Reading an antibody interface on PriB

An aspartate sits at the end of the last strand of replication restart protein PriB, placing a negative charge right beside an isoleucine. What should an antibody Fv offer such a site? Every structure and outcome here is a model's prediction, and none comes from an experiment.

The target sequence: MTNRLELSGIICRTPLRKVSPSGIPHCQFVLEHRSVQEEAGFHRQAWCQMPVIISGHENQAITHSITVGSAVTVRGFISCHKAKNGLSKMVLHAEQIELIDSGD

The starting Fv: VH: QVQLVQSGAEVKKPGASVKVSCKASGYFNTIVIDHWVRQAPGQGLEWMGRIIFQFGLTKYAPRLQDRVTMTRDTSTSTVYMELSSLRSEDTAVYYCARYEYINGISVWYWGQGTTVTVSS VL: DVVMTQSPLSLPVTLGQPASISCKSSQSLLRFRGPTVLNWFQQRPGQSPRRLIYEVSKRDSGVPDRFSGSGSGTDFTLKISRVEAEDVGVYYCMQQLKGRATFGQGTRLEIK

Predicted structure:
């Protein structure tokens, strides 16, 4: 079933690297998006801060090239996760990260 | 296709400031990075800094960071470069240049240049 | 700050002959698991610059195949296989390591 999201923006939180108990590496950050979109014949300001996680050994190379202020395009799928406070949080599971500007 | 149109030539005295504008015509829906590059008479190109248009995030050349300010107005698709405490060696042609990057393809557009003359 | 040094600074060439321009950086431009961001620009007399080559060796759209780029690390080269009259101008290399850019001094290409 289709679940594909592409989002461009600026990394606004320092990427955090973890390794799960099963030994799978993960990197997580927050992507700030700003754009003007056409909706119903009008121009709408669009803004969000999307939590992103990228997982797996084969996907970790790009994580050494990104930092706060990096401009990237992220491609993957979305899923909601239950946070410790009981609220659902949407996360973009990255399959590809394309670096536009390193920002450092 | 994008066209960058810069403000007109300026003559300034030492110690003054100058603000050059660069207006983009045309449509864009990607992250856009606007650079400023100057060229003194008979000299090479010098990178001054860049601003990420949608976010207003700047980076400046270390030699100029105390004197240069870059801003933008999203409603008019205009970027600005202001250089303060002008000296005779700031006499140059000032270019804006727009960098766009989509799906592994990058494009540069250049403005026509703005002559700034600093003389006593 | 990364210094880019070009040689020669002046390059007189006979029409139809090859030309070669060297660009050396003061530090390695190798990126950890990413492309080397080294560009070549051309500035014809009285005109704004235009990009010829990006990522060391990739030709920009509309650039003739007689232009080629090569190199790695600190040493880079722009070559013109057969110089034409329209190639007169000044050529600049530019690096973009860590989001800041610097240009080489320029190489003036002239026809003998």
């Amino acid at each position: 079933m289709t679940n594909r999201l592409e989002l461009s923006g600026i990394i606004c939180r320092t990427p955090l690297r973890k390794v799960s108990p099963s030994g799978i590496p993960h990197c997580q950050f927050v992507l700030e998006h700003r754009s003007v979109q056409e909706e119903a014949g009008f121009h709408r300001q669009a803004w969000c801060q999307m939590p992103v996680i990228i997982s797996g050994h084969e996907n970790q190379a790009i994580t050494h090239s990104i930092t706060v202020g990096s401009a990237v395009t992220v491609r993957g799928f979305i899923s909601c996760h239950k946070a410790k406070n009981g609220l659902s949080k949407m996360v973009l599971h990255a399959e590809q990260i394309e670096l536009i500007d390193s920002g450092d | 296709q994008v066209q960058l149109v810069q403000s007109g030539a300026e003559v300034k005295k030492p110690g003054a400031s100058v603000k050059v504008s660069c207006k983009a015509s045309g449509y864009f829906n990607t992250i856009v990075i606007d650079h400023w590059v100057r060229q003194a008479p008979g000299q090479g190109l010098e990178w001054m800094g860049r601003i990420i248009f949608q976010f207003g995030l700047t980076k400046y050349a270390p030699r100029l960071q105390d004197r240069v300010t870059m801003t933008r107005d999203t409603s008019t698709s205009t970027v600005y470069m202001e250089l303060s405490s002008l000296r005779s060696e700031d006499t140059a042609v000032y270019y804006c240049a727009r960098y766009e990057y989509i799906n592994g393809i990058s494009v540069w557009y250049w403005g026509q240049g703005t002559t700034v003359t600093v003389s006593s | 700050d990364v210094v880019m040094t070009q040689s020669p600074l002046s390059l007189p060439v006979t029409l139809g002959q090859p030309a070669s321009i060297s660009c050396k950086s003061s530090q390695s431009l190798l990126r950890f698991r990413g492309p080397t961001v080294l560009n070549w620009f051309q500035q014809r007399p009285g005109q704004s610059p235009r990009r010829l080559i990006y990522e060391v060796s990739k030709r920009d759209s509309g650039v003739p195949d007689r232009f080629s780029g090569s190199g790695s690390g600190t040493d880079f080269t722009l070559k013109i296989s057969r110089v034409e009259a329209e190639d007169v101008g000044v050529y600049y290399c530019m690096q973009q390591l860590k989001g800041r850019a610097t240009f080489g001094q320029g190489t003036r290409l002239e026809i003998k």

Binder residues carry H: or L: for the heavy or light chain, target residues have no prefix, and numbering is sequential along each chain. Our aspartate is D101, next to I100. Each candidate is compared with the baseline, the best design so far.

If you try H:I52P with L:F32L, what do you anticipate for binding? A decline is predicted. The proline still rests against I10 and the leucine against H64, but the light chain loses a backbone hydrogen bond to S65. Elsewhere H:Y101 gains a hydrogen bond to E98, while H:I31 leaves I100, H:L57 leaves I10 and H:N103 releases R75. This suggests a shifted fit, for which either mutation could be responsible.

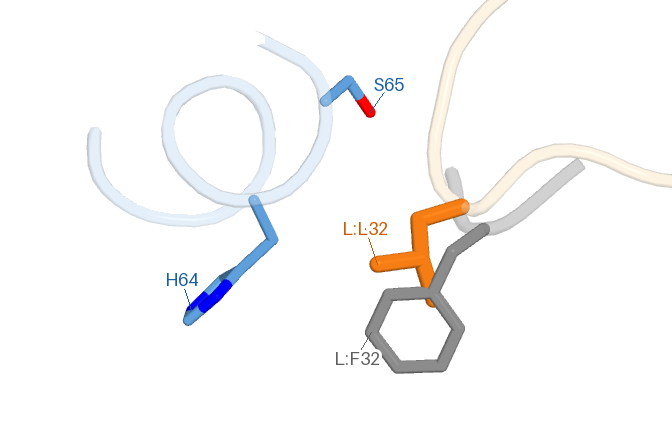
L:F32L is shown near H64 and S65, with the old side chain gray, the new one orange and target residues blue. Throughout, dashed lines are the polar contacts of just the one model drawn; some don't hold up in repeat predictions, and the text doesn't count them.

Is the candidate with H:R50Y and H:Y99V a poorer binder than the baseline? Yes, it is predicted to be far poorer. H:R50 forms a salt bridge with D101, and H:Y99 grazes I100. The candidate cannot be placed reliably on PriB. Losing the positive charge opposite D101 is a plausible cause, though the mutations are not tested separately.

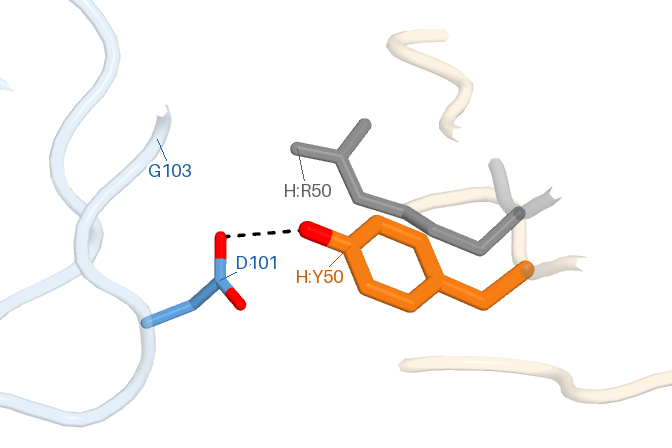
H:R50Y is shown with target residues D101 and G103.

Is binding preserved, improved or reduced following H:N103Y and L:R33Q? Preserved, in the prediction, so the baseline stays. The tyrosine gives up asparagine's hydrogen bond to R75 and only brushes E6 and R75. The glutamine keeps arginine's contact with A61 and adds packing and a hydrogen bond to the I62 backbone. The effects may be small, or may cancel.

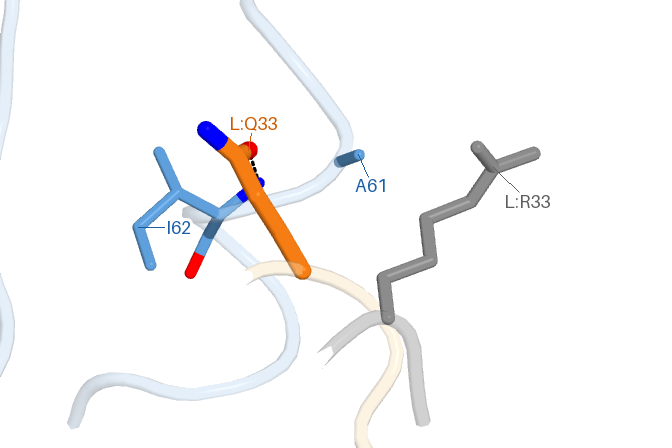
L:R33Q is shown with target residues A61 and I62.

Does L:K98Y leave binding unchanged? Yes, predicted binding is about the same, and the lysine stays. It lies against D104, whereas tyrosine only skims S102 and D104. This contact at the tip of the target's tail apparently contributes little.

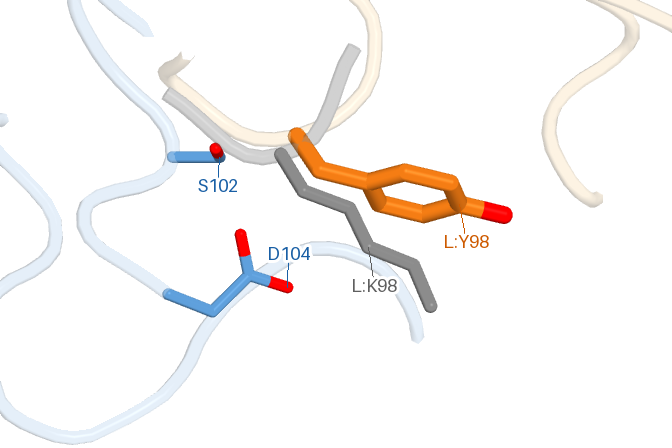
L:K98Y is shown with target residues S102 and D104.

Would swapping the baseline for the candidate with H:I31V and L:F32G improve our binder? Yes, an improvement is predicted, and both mutations carry forward. Valine, one carbon smaller, covers the same S8, G9, A71 and I100. Glycine gives up phenylalanine's contacts with H64 and S65. Meanwhile the H:N103 backbone gains a hydrogen bond to E98, and H:L57 leaves I10. Less bulk may let the loops settle better, but neither mutation earns the credit alone.

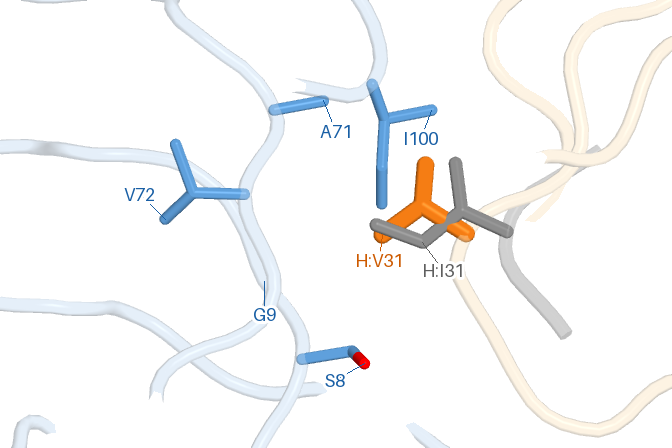
H:I31V is shown with target residues S8, G9, A71, V72 and I100.

What would you expect from L:R33G together with L:P35I? Computed binding improves, and this becomes the baseline. The arginine, which met A61 in the starting design, gives way to a glycine that lightly touches I62 and S65. Neither residue at L:35 holds a steady contact. The contacts do not explain the gain, though a change in loop shape might.

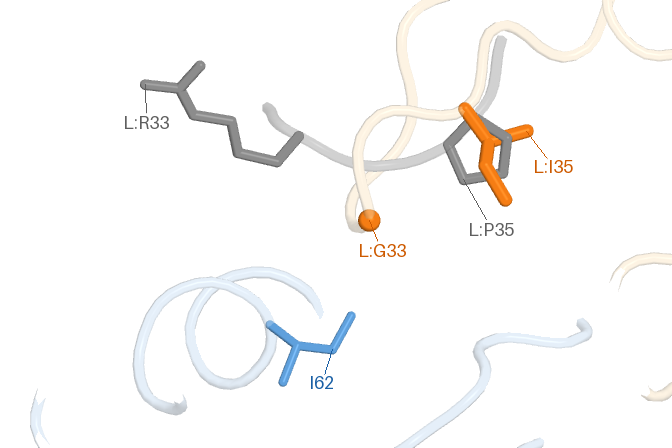
L:R33G and L:P35I are shown near target residue I62, with the old binder laid onto the new pose.

Does the H:V31G candidate bind more poorly than the baseline? Yes, far more poorly, by prediction. Valine fits against S8, G9, A71 and I100, and with glycine no dependable bound arrangement emerges. Removing the side chain probably leaves this largely nonpolar patch uncovered and may also loosen the loop.

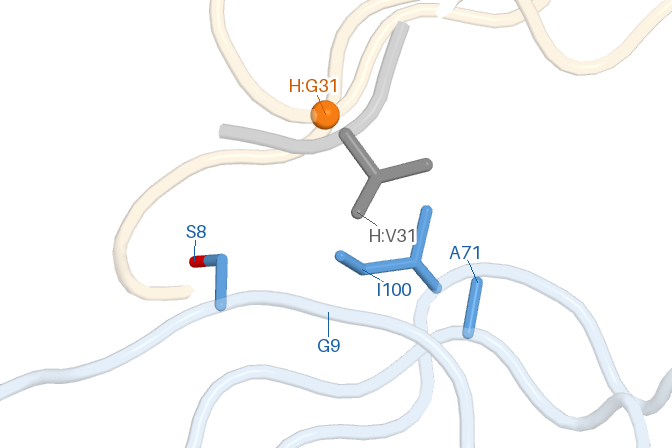
H:V31G is laid onto the earlier design's pose, beside target residues S8, G9, A71 and I100.

Following H:W108F, is binding preserved, improved or reduced? It is predicted to be preserved, and we keep the tryptophan. Neither aromatic side chain makes steady contact with PriB, which fits a tolerated exchange outside the contact surface.

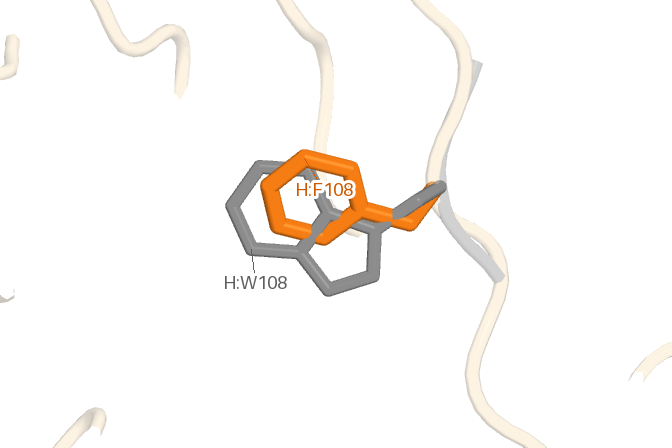
H:W108F is shown with no target residue close enough to draw.

Does H:T30I leave binding where it is? No, predicted binding falls sharply. In the baseline, threonine hydrogen bonds to S8 and T73. Isoleucine is similarly branched but has no hydroxyl, and it makes no lasting contact. Its neighbor H:V31 also comes away from S8, G9 and A71, so the threonine's bonds probably help seat the valine.

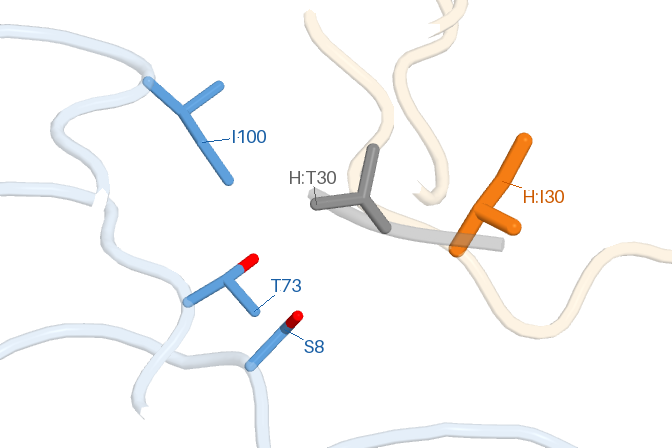
H:T30I is shown with target residues S8, T73 and I100.

Would we gain by adopting H:I33T and H:F55T? No, the model predicts a large setback. H:T33 still meets D101, as isoleucine does. The H:F55 ring, however, spreads across G9, I10, E32, H33 and R34 of the target, while threonine reaches only I10. Losing that broad cover is the likelier cause, although both mutations may contribute.

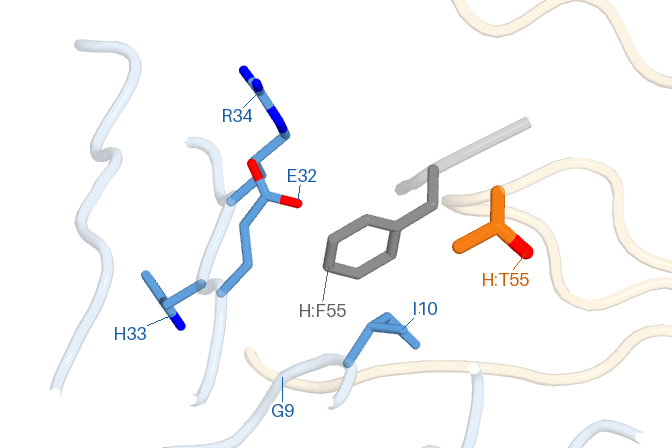
H:F55T is shown with target residues G9, I10, E32, H33 and R34.

Suppose you try H:I33S with L:G99L: what happens to binding? The prediction is a decline. Serine only grazes I100 and D101, where isoleucine sits against D101. Leucine reaches G103 in place of glycine's faint contact with D101 and S102. H:R50, H:I52 and H:Y99 gain packing around I100 and D101, but H:T30 loses its bond to S8, H:V31 leaves G9 and H:I52 leaves I10. The binder seems to slide toward the tail at the expense of the S8 strand.

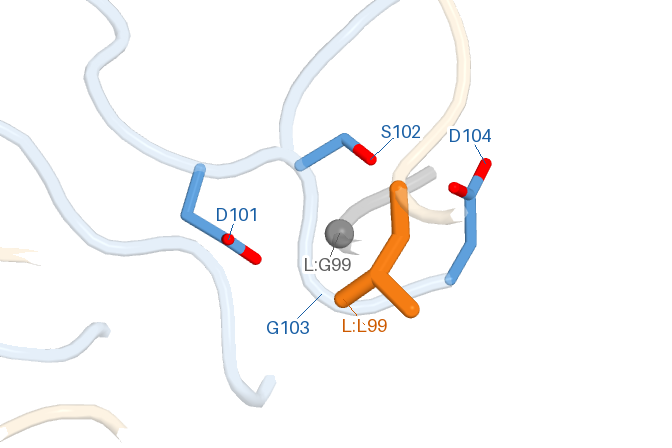
L:G99L is shown with target residues D101, S102, G103 and D104.

Is a candidate carrying H:N29Y and H:N103D weaker than the baseline? Yes, it is modelled as weaker. H:29 has no steady contact before or after. At H:103, a salt bridge to R75 replaces asparagine's hydrogen bonds to R75 and E98, and elsewhere H:K59 gains a bond to the D104 backbone. But the new carboxylate also lies near the negative E6. Repulsion may outweigh the salt bridge, though H:N29Y could share the blame.

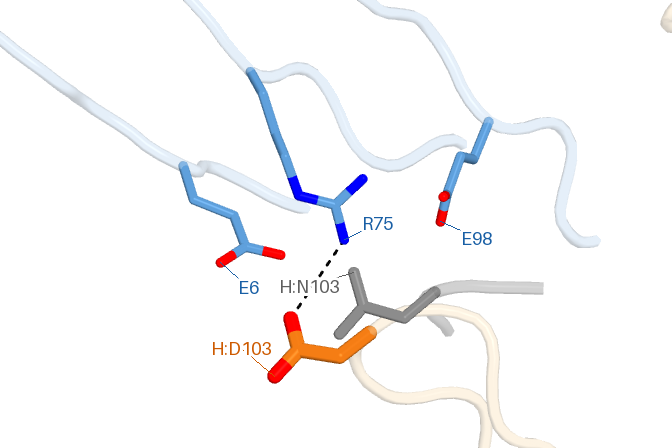
H:N103D is shown with target residues E6, R75 and E98.

Do H:I33R and L:G32E together preserve, improve or reduce binding? They greatly reduce predicted binding. In the baseline, H:I33 rests on D101 and L:G32 skims I62 and S65, while the candidate has no trustworthy placement. Arginine looks attractive beside D101, but H:R50 already pairs with it, so crowding and repulsion are possible. The glutamate's bulk and charge could also interfere.

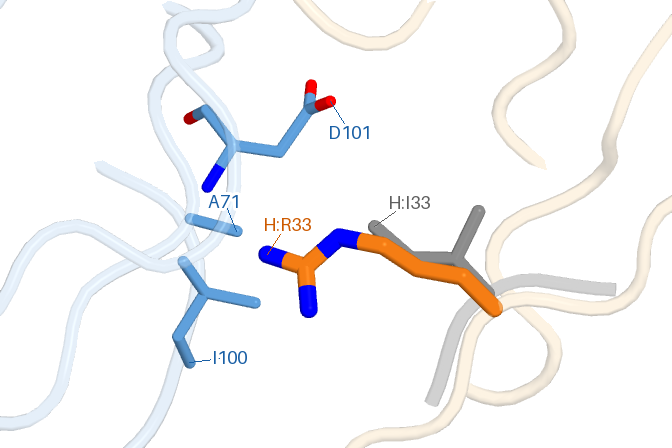
H:I33R is laid onto the earlier design's pose, beside target residues A71, I100 and D101.

Is binding unchanged by H:D34F? No, predicted binding goes up, and this candidate becomes the baseline. Neither residue touches PriB steadily, yet H:Y99 gains a hydrogen bond to the I100 backbone. The effect is presumably indirect: phenylalanine may pack within the antibody better than a charged aspartate and so help position the binding loops.

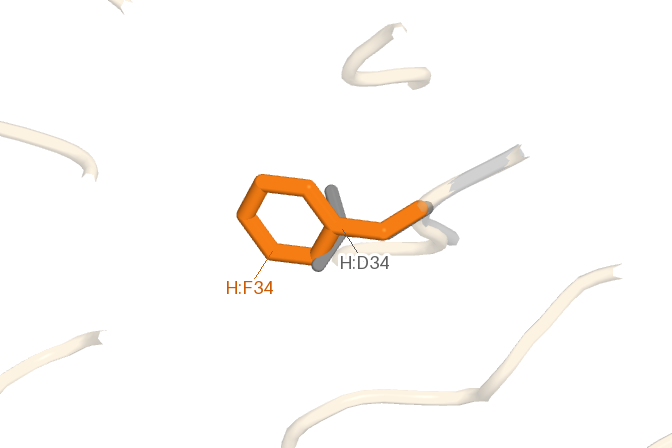
H:D34F is shown with no target residue near enough to draw.

Would trading the baseline for the L:R31D candidate help us? No, a setback is predicted. Arginine lies against L99 and hydrogen bonds to the backbone of L99 and I100. The shorter aspartate keeps the packing but cannot donate those bonds, which probably explains the loss. The L:G99 backbone gains a bond to D101, while H:V31 leaves A71.

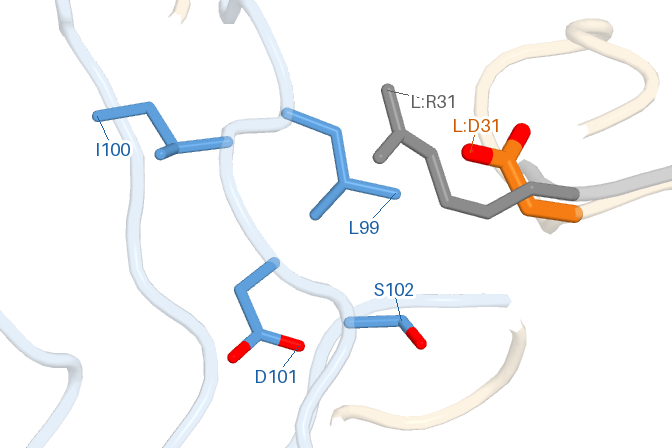
L:R31D is shown with target residues L99, I100, D101 and S102.

The best design in the series carries H:I31V, H:D34F, L:F32G, L:R33G and L:P35I. It is predicted to bind far better than the start, and its interface is modelled with confidence.

Its sequence: VH: QVQLVQSGAEVKKPGASVKVSCKASGYFNTVVIFHWVRQAPGQGLEWMGRIIFQFGLTKYAPRLQDRVTMTRDTSTSTVYMELSSLRSEDTAVYYCARYEYINGISVWYWGQGTTVTVSS VL: DVVMTQSPLSLPVTLGQPASISCKSSQSLLRGGGITVLNWFQQRPGQSPRRLIYEVSKRDSGVPDRFSGSGSGTDFTLKISRVEAEDVGVYYCMQQLKGRATFGQGTRLEIK

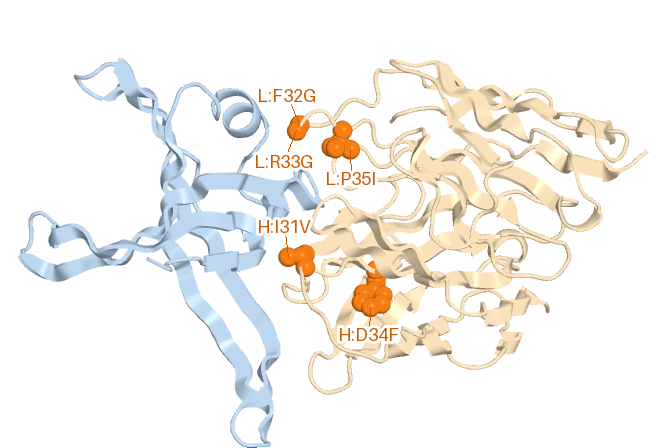
The whole final complex is shown with the target pale blue, the binder pale orange and the side chains that differ from the start as orange spheres.

So what does PriB want from a binder? Single mutations give the clearest answers. The predictions favor a small hydroxyl side chain at H:30 facing S8, a compact hydrophobic one at H:31 against S8, G9, A71 and I100, and a long hydrogen bond donor at L:31 reaching the backbone of L99 and I100. Behind the interface, they prefer phenylalanine to aspartate at H:34.

With less certainty, because the mutations come in pairs, they favor arginine at H:50 opposite D101, isoleucine at H:33 against that same aspartate, isoleucine at H:52 on I10, and a broad aromatic ring at H:55. A neutral residue seems to suit H:103, where E6 lies close to R75, and glycines seem to suit L:32 and L:33.

The predictions argue against stripping the side chain from H:31, removing the hydrogen bond donors at H:30 or L:31, and adding a charge for one attractive partner without checking the charges around it.